# Substitutions in a nanobody against a tetratricopeptide repeat protein

The target is a tetratricopeptide repeat protein from Acidobacteriota, possibly a single domain of it.

Target sequence: MLTQFLEQNPNDAFARYGLAMEYSNLGQTETALQQFSRLLELHPDYTNGYFMAAQTLAKAERNEEARAMLQKGLESARRTGNRHAQSEMQAMLDELS

Starting nanobody (VHH): QVQLQESGGGLVQAGGSLRLSCAVSGSDFEILSEGWYRQAPGKQREFVASILSPYFKLYRDSVKGRFTISRDNAKNTVYLQMNSLKPEDTAVYYCNATDLDEEDDDDKSRYWGQGTQVTVSS

Backbone model:
Amino acid sequence: MLTQFLEQNPNDAFARYGLAMEYSNLGQTETALQQFSRLLELHPDYTNGYFMAAQTLAKAERNEEARAMLQKGLESARRTGNRHAQSEMQAMLDELS
Amino acid sequence: QVQLQESGGGLVQAGGSLRLSCAVSGSDFEILSEGWYRQAPGKQREFVASILSPYFKLYRDSVKGRFTISRDNAKNTVYLQMNSLKPEDTAVYYCNATDLDEEDDDDKSRYWGQGTQVTVSS
Repeated sequence: MLTQFLEQNPNDAFARYGLAMEYSNLGQTETALQQFSRLLELHPDYTNGYFMAAQTLAKAERNEEARAMLQKGLESARRTGNRHAQSEMQAMLDELS
Repeated sequence: QVQLQESGGGLVQAGGSLRLSCAVSGSDFEILSEGWYRQAPGKQREFVASILSPYFKLYRDSVKGRFTISRDNAKNTVYLQMNSLKPEDTAVYYCNATDLDEEDDDDKSRYWGQGTQVTVSS
């Protein structure tokens, strides 16, 4: 269970990302966002976390918050030199406007 | 039941500052996140800022660097410090909160205050 693993390994990025995705897929938007925000606080360069949090927000029709999340994700993509992620997030940002 | 009460609005000259407060009260609640929205006459309510965790905050692009959201857990109060105010910031400002125990994260699980007017002249 990811929750039990995280109790003993609270800083594990992959497990916390997985937990956030589980909540997102269940439609538990705010709980998913709590896990994404914890992930990104601990791992600010976990670029895919911003992208998936933004998709979670957009699915919940919270588009302006999704835009704000994508701006943080673009900052992460620039810091890590990830041009593919930068292009993907910019495309989503343009689509949400 | 969660109850939100905004305060701290008023009239201020452009370039000035205000601090909005949102007192959160009620019984048997655990708040997941809080935020601020605003609505100018004839416009849709728009996102301003949210606080998702103690060190993870989101801002509308037009207020980033000028506004700061913060939370005082001891007072159950969320603040919006607004600096370098512009006439386009004029609106009714609403705080919101989402309760932990809402499994269906829809509009019914988000609580809203009655709003506080901010007017920026000049």

Both chains are numbered sequentially, without antibody numbering. The site is mostly helical and spans target Gly27 to Glu75, with glutamates at 30, 41, 64, 65 and 75 alongside nonpolar Leu40, Ala68 and Met69.

Every structure and change in binding described here is a prediction, not a measurement. Each variant is compared with the parent sequence, the best design up to that point.

## S50M and F56G

Problem: What is the expected affinity change for the S50M, F56G variant?

Solution: A large predicted decrease, with no reliable pose. In CDR2, Phe56 lies against target Ser37, Leu40, Tyr50, Met69 and Lys72, while Ser50 only grazes target Glu65. Glycine probably leaves that largely nonpolar patch uncovered, though the bulkier methionine may contribute.

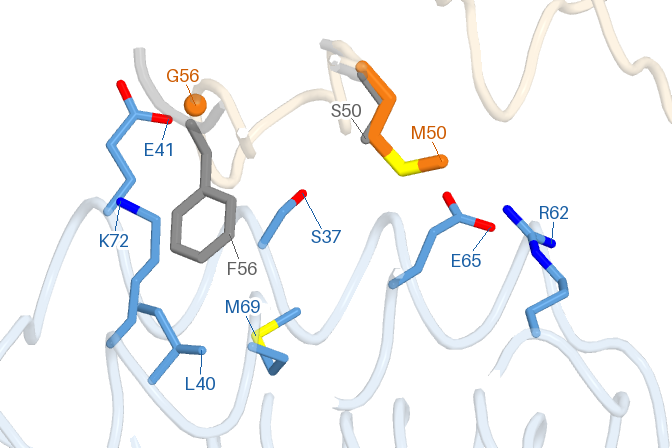
F56G and S50M overlaid on the parent pose near target Ser37, Leu40, Glu65 and Met69, with old side chains gray, new ones orange and target residues blue. The close-ups each come from a single predicted structure, whose polar contacts are dashed; the description keeps to bonds found in a majority of the models.

## L52I and R110L

Problem: Is the L52I, R110L variant predicted to hold onto the target as well as before?

Solution: No, it should hold less well, and its placement is uncertain. Leu52 in CDR2 rests on target Ser37, and Arg110 in CDR3 sits near the similarly charged target Arg62. Removing that repulsion ought to help, so isoleucine's branching near the backbone may be the difficulty.

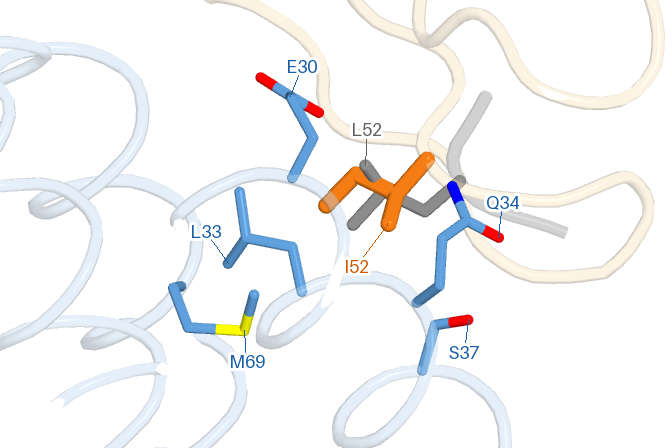
L52I beside target Leu33, Ser37 and Met69.

## F56L and K57T

Problem: Is modelled binding worse or better with F56L and K57T?

Solution: Better in the model, and this becomes the parent sequence. Leu56 keeps only target Ser37 and Lys72 of phenylalanine's partners, and Thr57 loses the backbone hydrogen bond to Lys72. The binder's Leu52 also eases off target Ser37, and its Ser53 loses a hydrogen bond to target Glu41. These losses do not explain the gain.

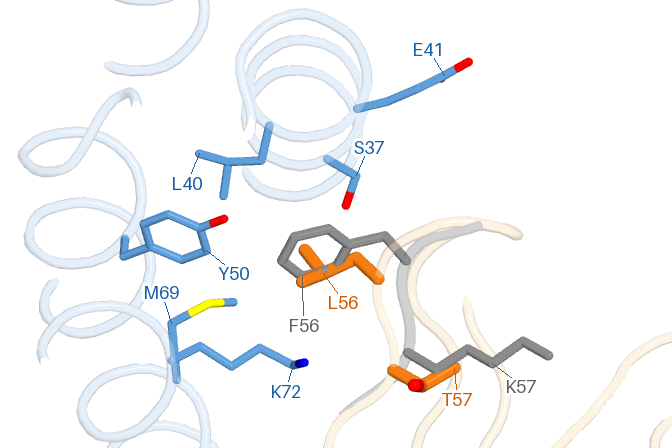
F56L and K57T near target Ser37, Leu40, Met69 and Lys72.

## L52G and Y55L

Problem: Are L52G and Y55L expected to disrupt association with the target?

Solution: Yes, severe disruption is predicted, and no dependable pose emerges. Leu52 only brushes target Ser37 and Met69, while Tyr55 leans on target Glu41. Glycine may loosen CDR2, and leucine lacks tyrosine's broad ring, but the effects cannot be separated.

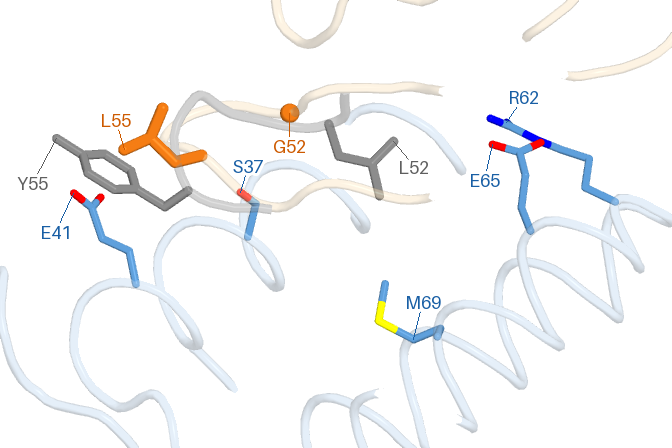
L52G and Y55L near target Ser37, Glu41 and Met69.

## S33N, L56D and D105G

Problem: Might the S33N, L56D, D105G variant be expected to bind more poorly?

Solution: Yes, much poorer binding is expected, with no settled pose. Ser33 in CDR1 and Asp105 in CDR3 just reach target Glu30 and Gln28, respectively. Leu56 presses on target Ser37 and Lys72. Aspartate there, like glycine earlier, removes a hydrophobic side chain, a plausible cause.

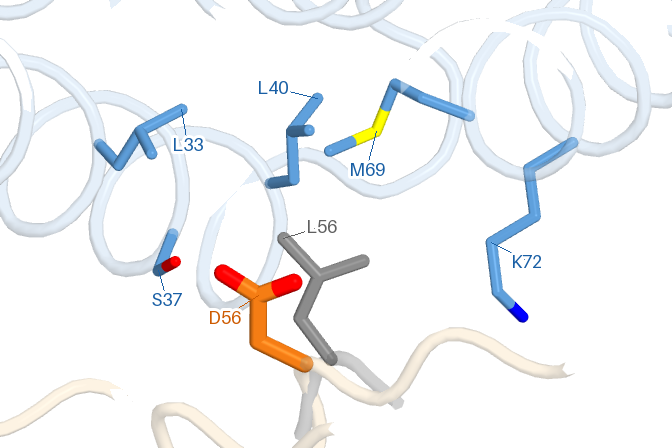
L56D overlaid on the parent pose near target Ser37, Leu40 and Lys72.

## S50T, S53Y and Y59K

Problem: What affinity change is computed for the S50T, S53Y, Y59K variant?

Solution: A predicted decrease. Positions 50 and 59 stay in slight contact with target Glu65 and Ala68. Where Ser53 skims target Ser37, Tyr53 makes a backbone hydrogen bond to it and rests on target Gln34. The binder's Pro54 gains packing on target Ser37 and Arg38, and its Arg110 pairs with target Glu65. The added contacts leave the decline unexplained.

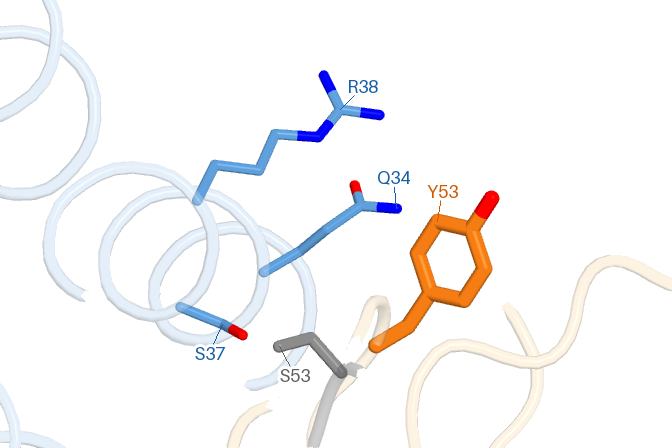
S53Y beside target Gln34, Ser37 and Arg38.

## L52S and D105Y

Problem: Should the L52S, D105Y variant still grip the target as well in the model?

Solution: No, a far weaker hold is predicted, without a trustworthy pose. Leu52 lightly meets target Ser37 and Met69, and Asp105 target Gln28. Such slight contacts explain little, but leucine may support the shape of CDR2 in a way that small, polar serine cannot.

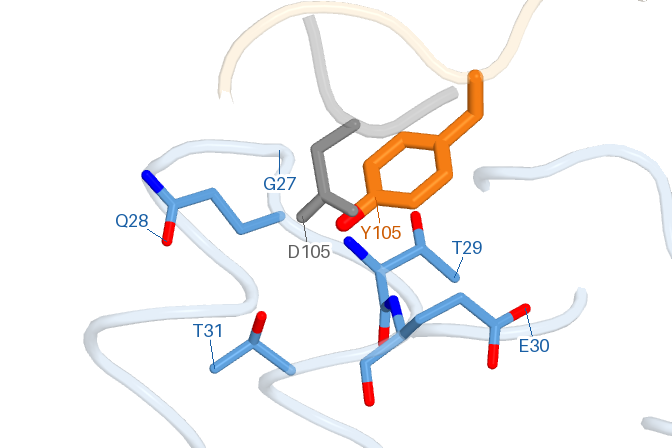
D105Y overlaid on the parent pose near target Gln28, Thr29 and Glu30.

## L52E, L58W and D105N

Problem: Is predicted binding worse or better with L52E, L58W and D105N?

Solution: Much worse by prediction, and the binder cannot be placed with confidence. Leu58 in CDR2 nestles against target Ala68, Met69 and Lys72, where tryptophan may be too large. Glu52 puts a charge where leucine borders target Met69. Asn105 alters only a marginal contact with target Gln28, yet cannot be cleared.

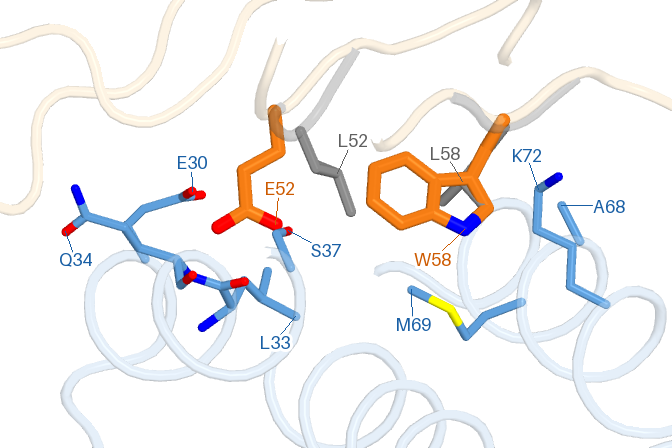
L58W and L52E overlaid on the parent pose near target Ser37, Ala68, Met69 and Lys72.

## S33T, T98R and E103R

Problem: Do S33T, T98R and E103R disrupt the modelled association?

Solution: No, association is predicted to improve, and all three are carried forward. Thr33 hydrogen-bonds to target Glu30, which serine only grazes. In CDR3, Arg98 keeps threonine's packing on that glutamate and adds a salt bridge, although it also lies against the positive target Arg62. Position 103 has no steady contact before or after.

The pose shifts: the binder's Leu100 reaches target Glu30, its Arg110 leaves target Arg62, and its Tyr37 loses a hydrogen bond to target Glu65. Better pairing with the acidic Glu30 is a likely reason for the gain.

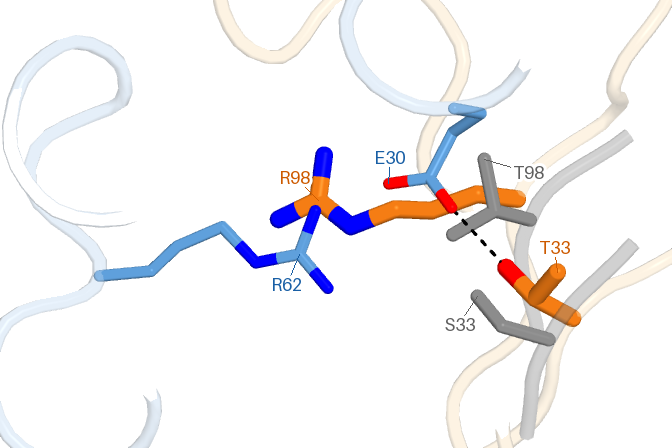
T98R and S33T beside target Glu30 and Arg62.

## S53V and L100G

Problem: Might the S53V, L100G variant be expected to bind more weakly?

Solution: No, it should bind better, and it becomes the parent sequence. Leu100 packs against target Glu30 and Gln34, with a backbone hydrogen bond to target Thr31; glycine keeps just a light touch on Thr31. Val53 skims target Gln34 as well as serine's partner, Ser37. Meanwhile, binder Leu32 settles on target Glu30, and binder Leu52 gains packing on target Leu33 and a backbone hydrogen bond to Ser37. Less bulk in CDR3 may let the other loops seat more closely.

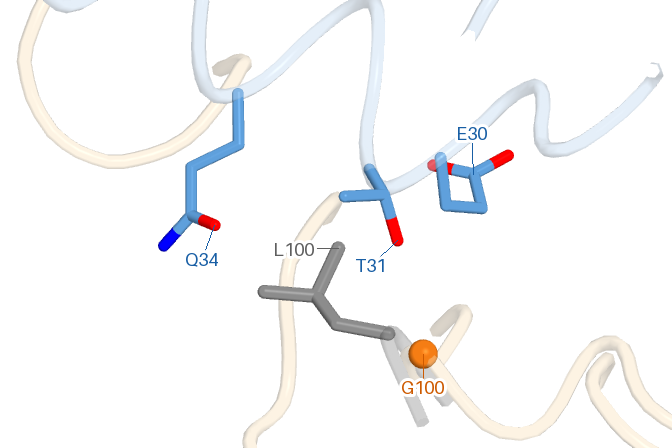
L100G beside target Glu30, Thr31 and Gln34.

## Y55L, L58D and Y59F

Problem: What is the expected affinity change for the Y55L, L58D, Y59F variant?

Solution: A steep predicted drop, with no reliable pose. Tyr55 now covers target Leu40 and Glu41, and its backbone bonds to target Ser37. Leu58 lies on target Glu65, Ala68, Met69 and Lys72, while Tyr59 hardly reaches Ala68. Asp58 would bring a negative charge against nonpolar residues and near Glu65, probably a poor match.

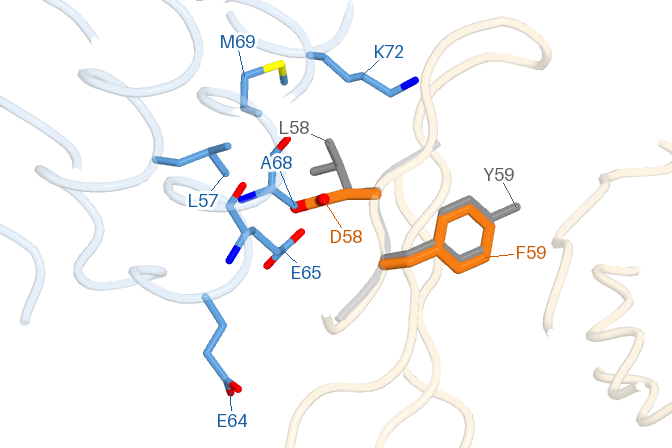
L58D and Y59F overlaid on the parent pose near target Glu65, Ala68, Met69 and Lys72.

## Y55L and G100Y

Problem: Is the Y55L, G100Y variant computed to hold on as well as its parent?

Solution: No, it should hold less well. Leu55 only brushes target Ser37 and Glu41, losing tyrosine's packing and backbone bond, though binder Val53 gains a backbone bond to Ser37. Tyr100 adds a faint contact with target Gln28 to glycine's with Thr31, and binder Glu102 loses its packing on Gln28. A pose survives Y55L here, suggesting that its companions contribute to the larger losses earlier.

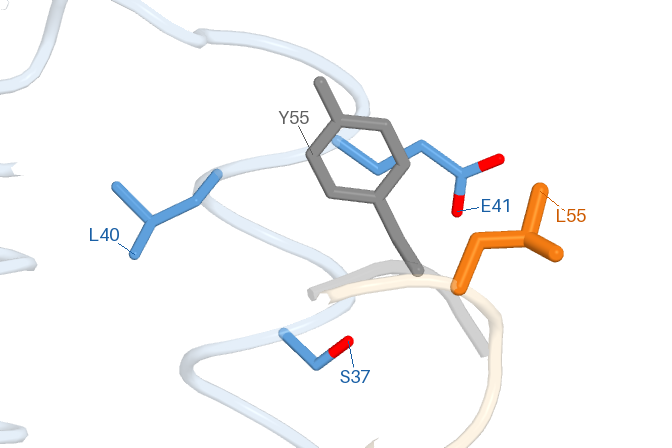
Y55L beside target Ser37, Leu40 and Glu41.

## T33A and P54N

Problem: Is computed binding worse or better with T33A and P54N?

Solution: Far worse in the model, leaving the pose unresolved. Alanine has no hydroxyl to keep Thr33's hydrogen bond to target Glu30. Pro54 rests on target Ser37 and Arg38, and its ring may stiffen CDR2 as asparagine cannot. Either loss could matter.

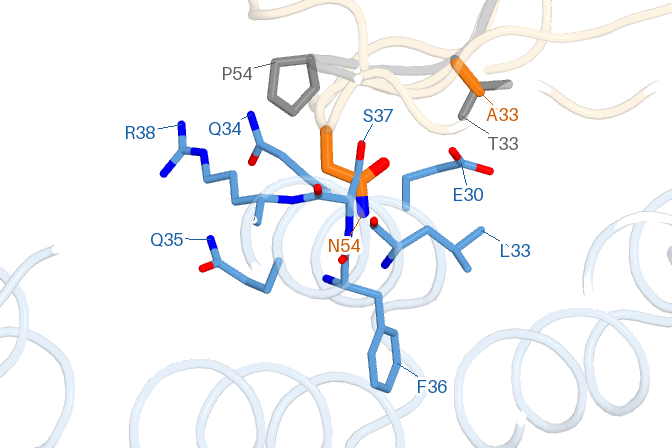
P54N and T33A overlaid on the parent pose near target Glu30, Ser37 and Arg38.

## L58I and E102I

Problem: Are L58I and E102I predicted to disrupt association?

Solution: Yes, weaker association is expected. Ile58 keeps target Glu65, Ala68 and Met69 but loses Lys72. Ile102 in CDR3 still packs on target Gln28, but cannot make glutamate's hydrogen bonds to the backbone of target Thr29 and Glu30, a likely cost. Target Glu65 also trades its hydrogen bond with binder Ser50 for one with binder Tyr37.

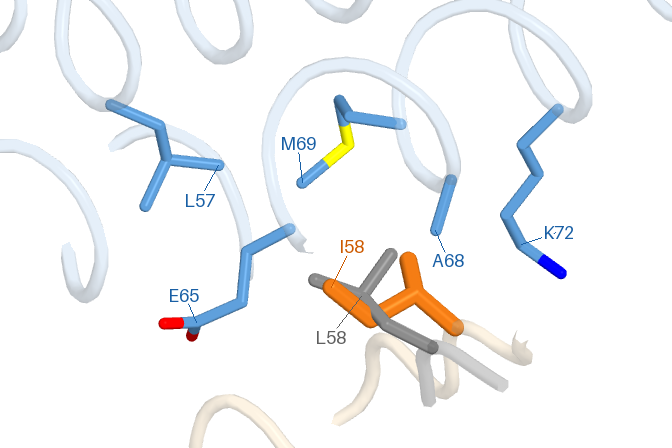
L58I beside target Glu65, Ala68, Met69 and Lys72.

## L32H and V53L

Problem: Might the L32H, V53L variant be expected to bind more poorly?

Solution: No, predicted binding is similar, and the parent sequence stays. His32 in CDR1 keeps leucine's packing on target Glu30 and Gln34 and adds a hydrogen bond to the Glu30 backbone. Leu53, like valine, only skims target Gln34 and Ser37. Binder Glu102 loses its packing on target Gln28, perhaps offsetting the new bond.

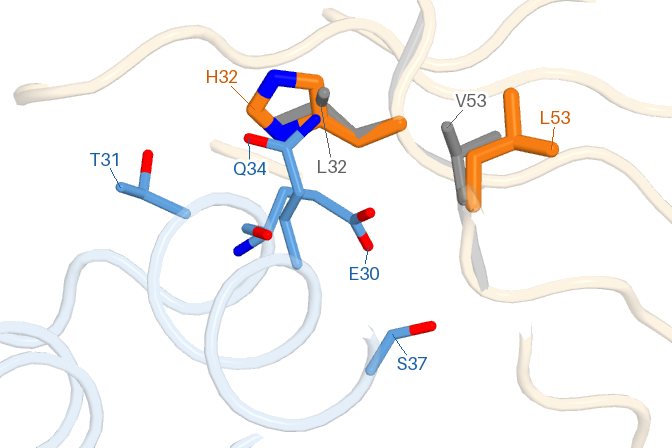
L32H and V53L near target Glu30, Gln34 and Ser37.

## Y55T and L58Y

Problem: What affinity change is predicted for the Y55T, L58Y variant?

Solution: A large computed decrease, with no convincing pose. Threonine is probably too short to cover target Leu40 and Glu41 as Tyr55 does. Tyr58, like tryptophan earlier, may crowd leucine's place against target Ala68, Met69 and Lys72.

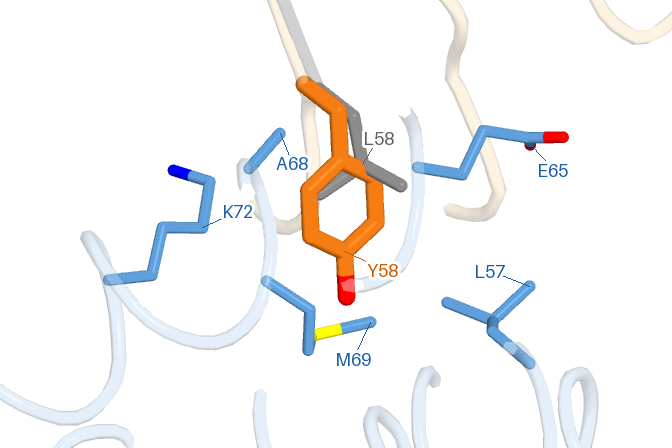
L58Y overlaid on the parent pose near target Glu65, Ala68, Met69 and Lys72.

## What the target wants from a binder

The best design carries S33T, S53V, F56L, K57T, T98R, L100G and E103R. It has a confidently modelled interface and is predicted to bind far better than the start.

Final sequence: QVQLQESGGGLVQAGGSLRLSCAVSGSDFEILTEGWYRQAPGKQREFVASILVPYLTLYRDSVKGRFTISRDNAKNTVYLQMNSLKPEDTAVYYCNARDGDERDDDDKSRYWGQGTQVTVSS

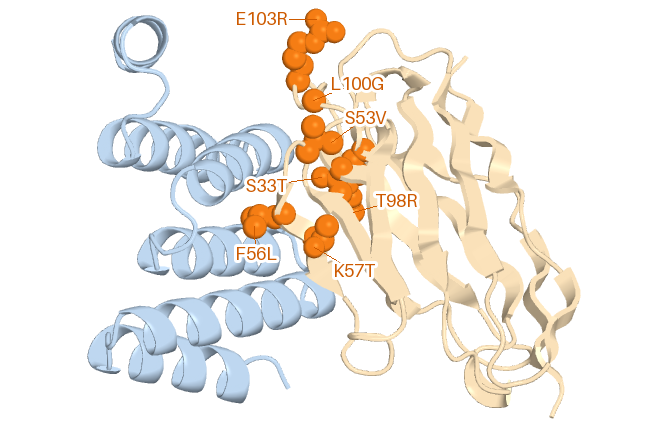
The final complex, with the target pale blue, the binder pale orange and side chains that differ from the start as orange spheres.

Because substitutions always come in groups, each position's role is an inference. The predictions favor a largely hydrophobic CDR2: Leu52 on target Leu33, Pro54 on Ser37 and Arg38, Tyr55 on Leu40 and Glu41, Leu56 on Leu40 and Met69, and Leu58 on Ala68, Met69 and Lys72. Its backbone hydrogen-bonds to target Ser37 and Lys72.

Around target Glu30, they favor a hydroxyl at binder position 33, a positive Arg98, a small residue at 100, leucine or histidine at 32, and Glu102 to bond with the target backbone. In the framework, never varied here, Phe47 rests on target Glu64 and Glu65, while Arg60 and Lys64 form salt bridges with target Glu64 and Glu75.

The predictions argue against replacing binder Leu52, Tyr55 or Leu58, and especially against glycine or acidic residues at 52 and 56, or aspartate or large rings at 58. Extra contacts alone do not ensure better predicted binding.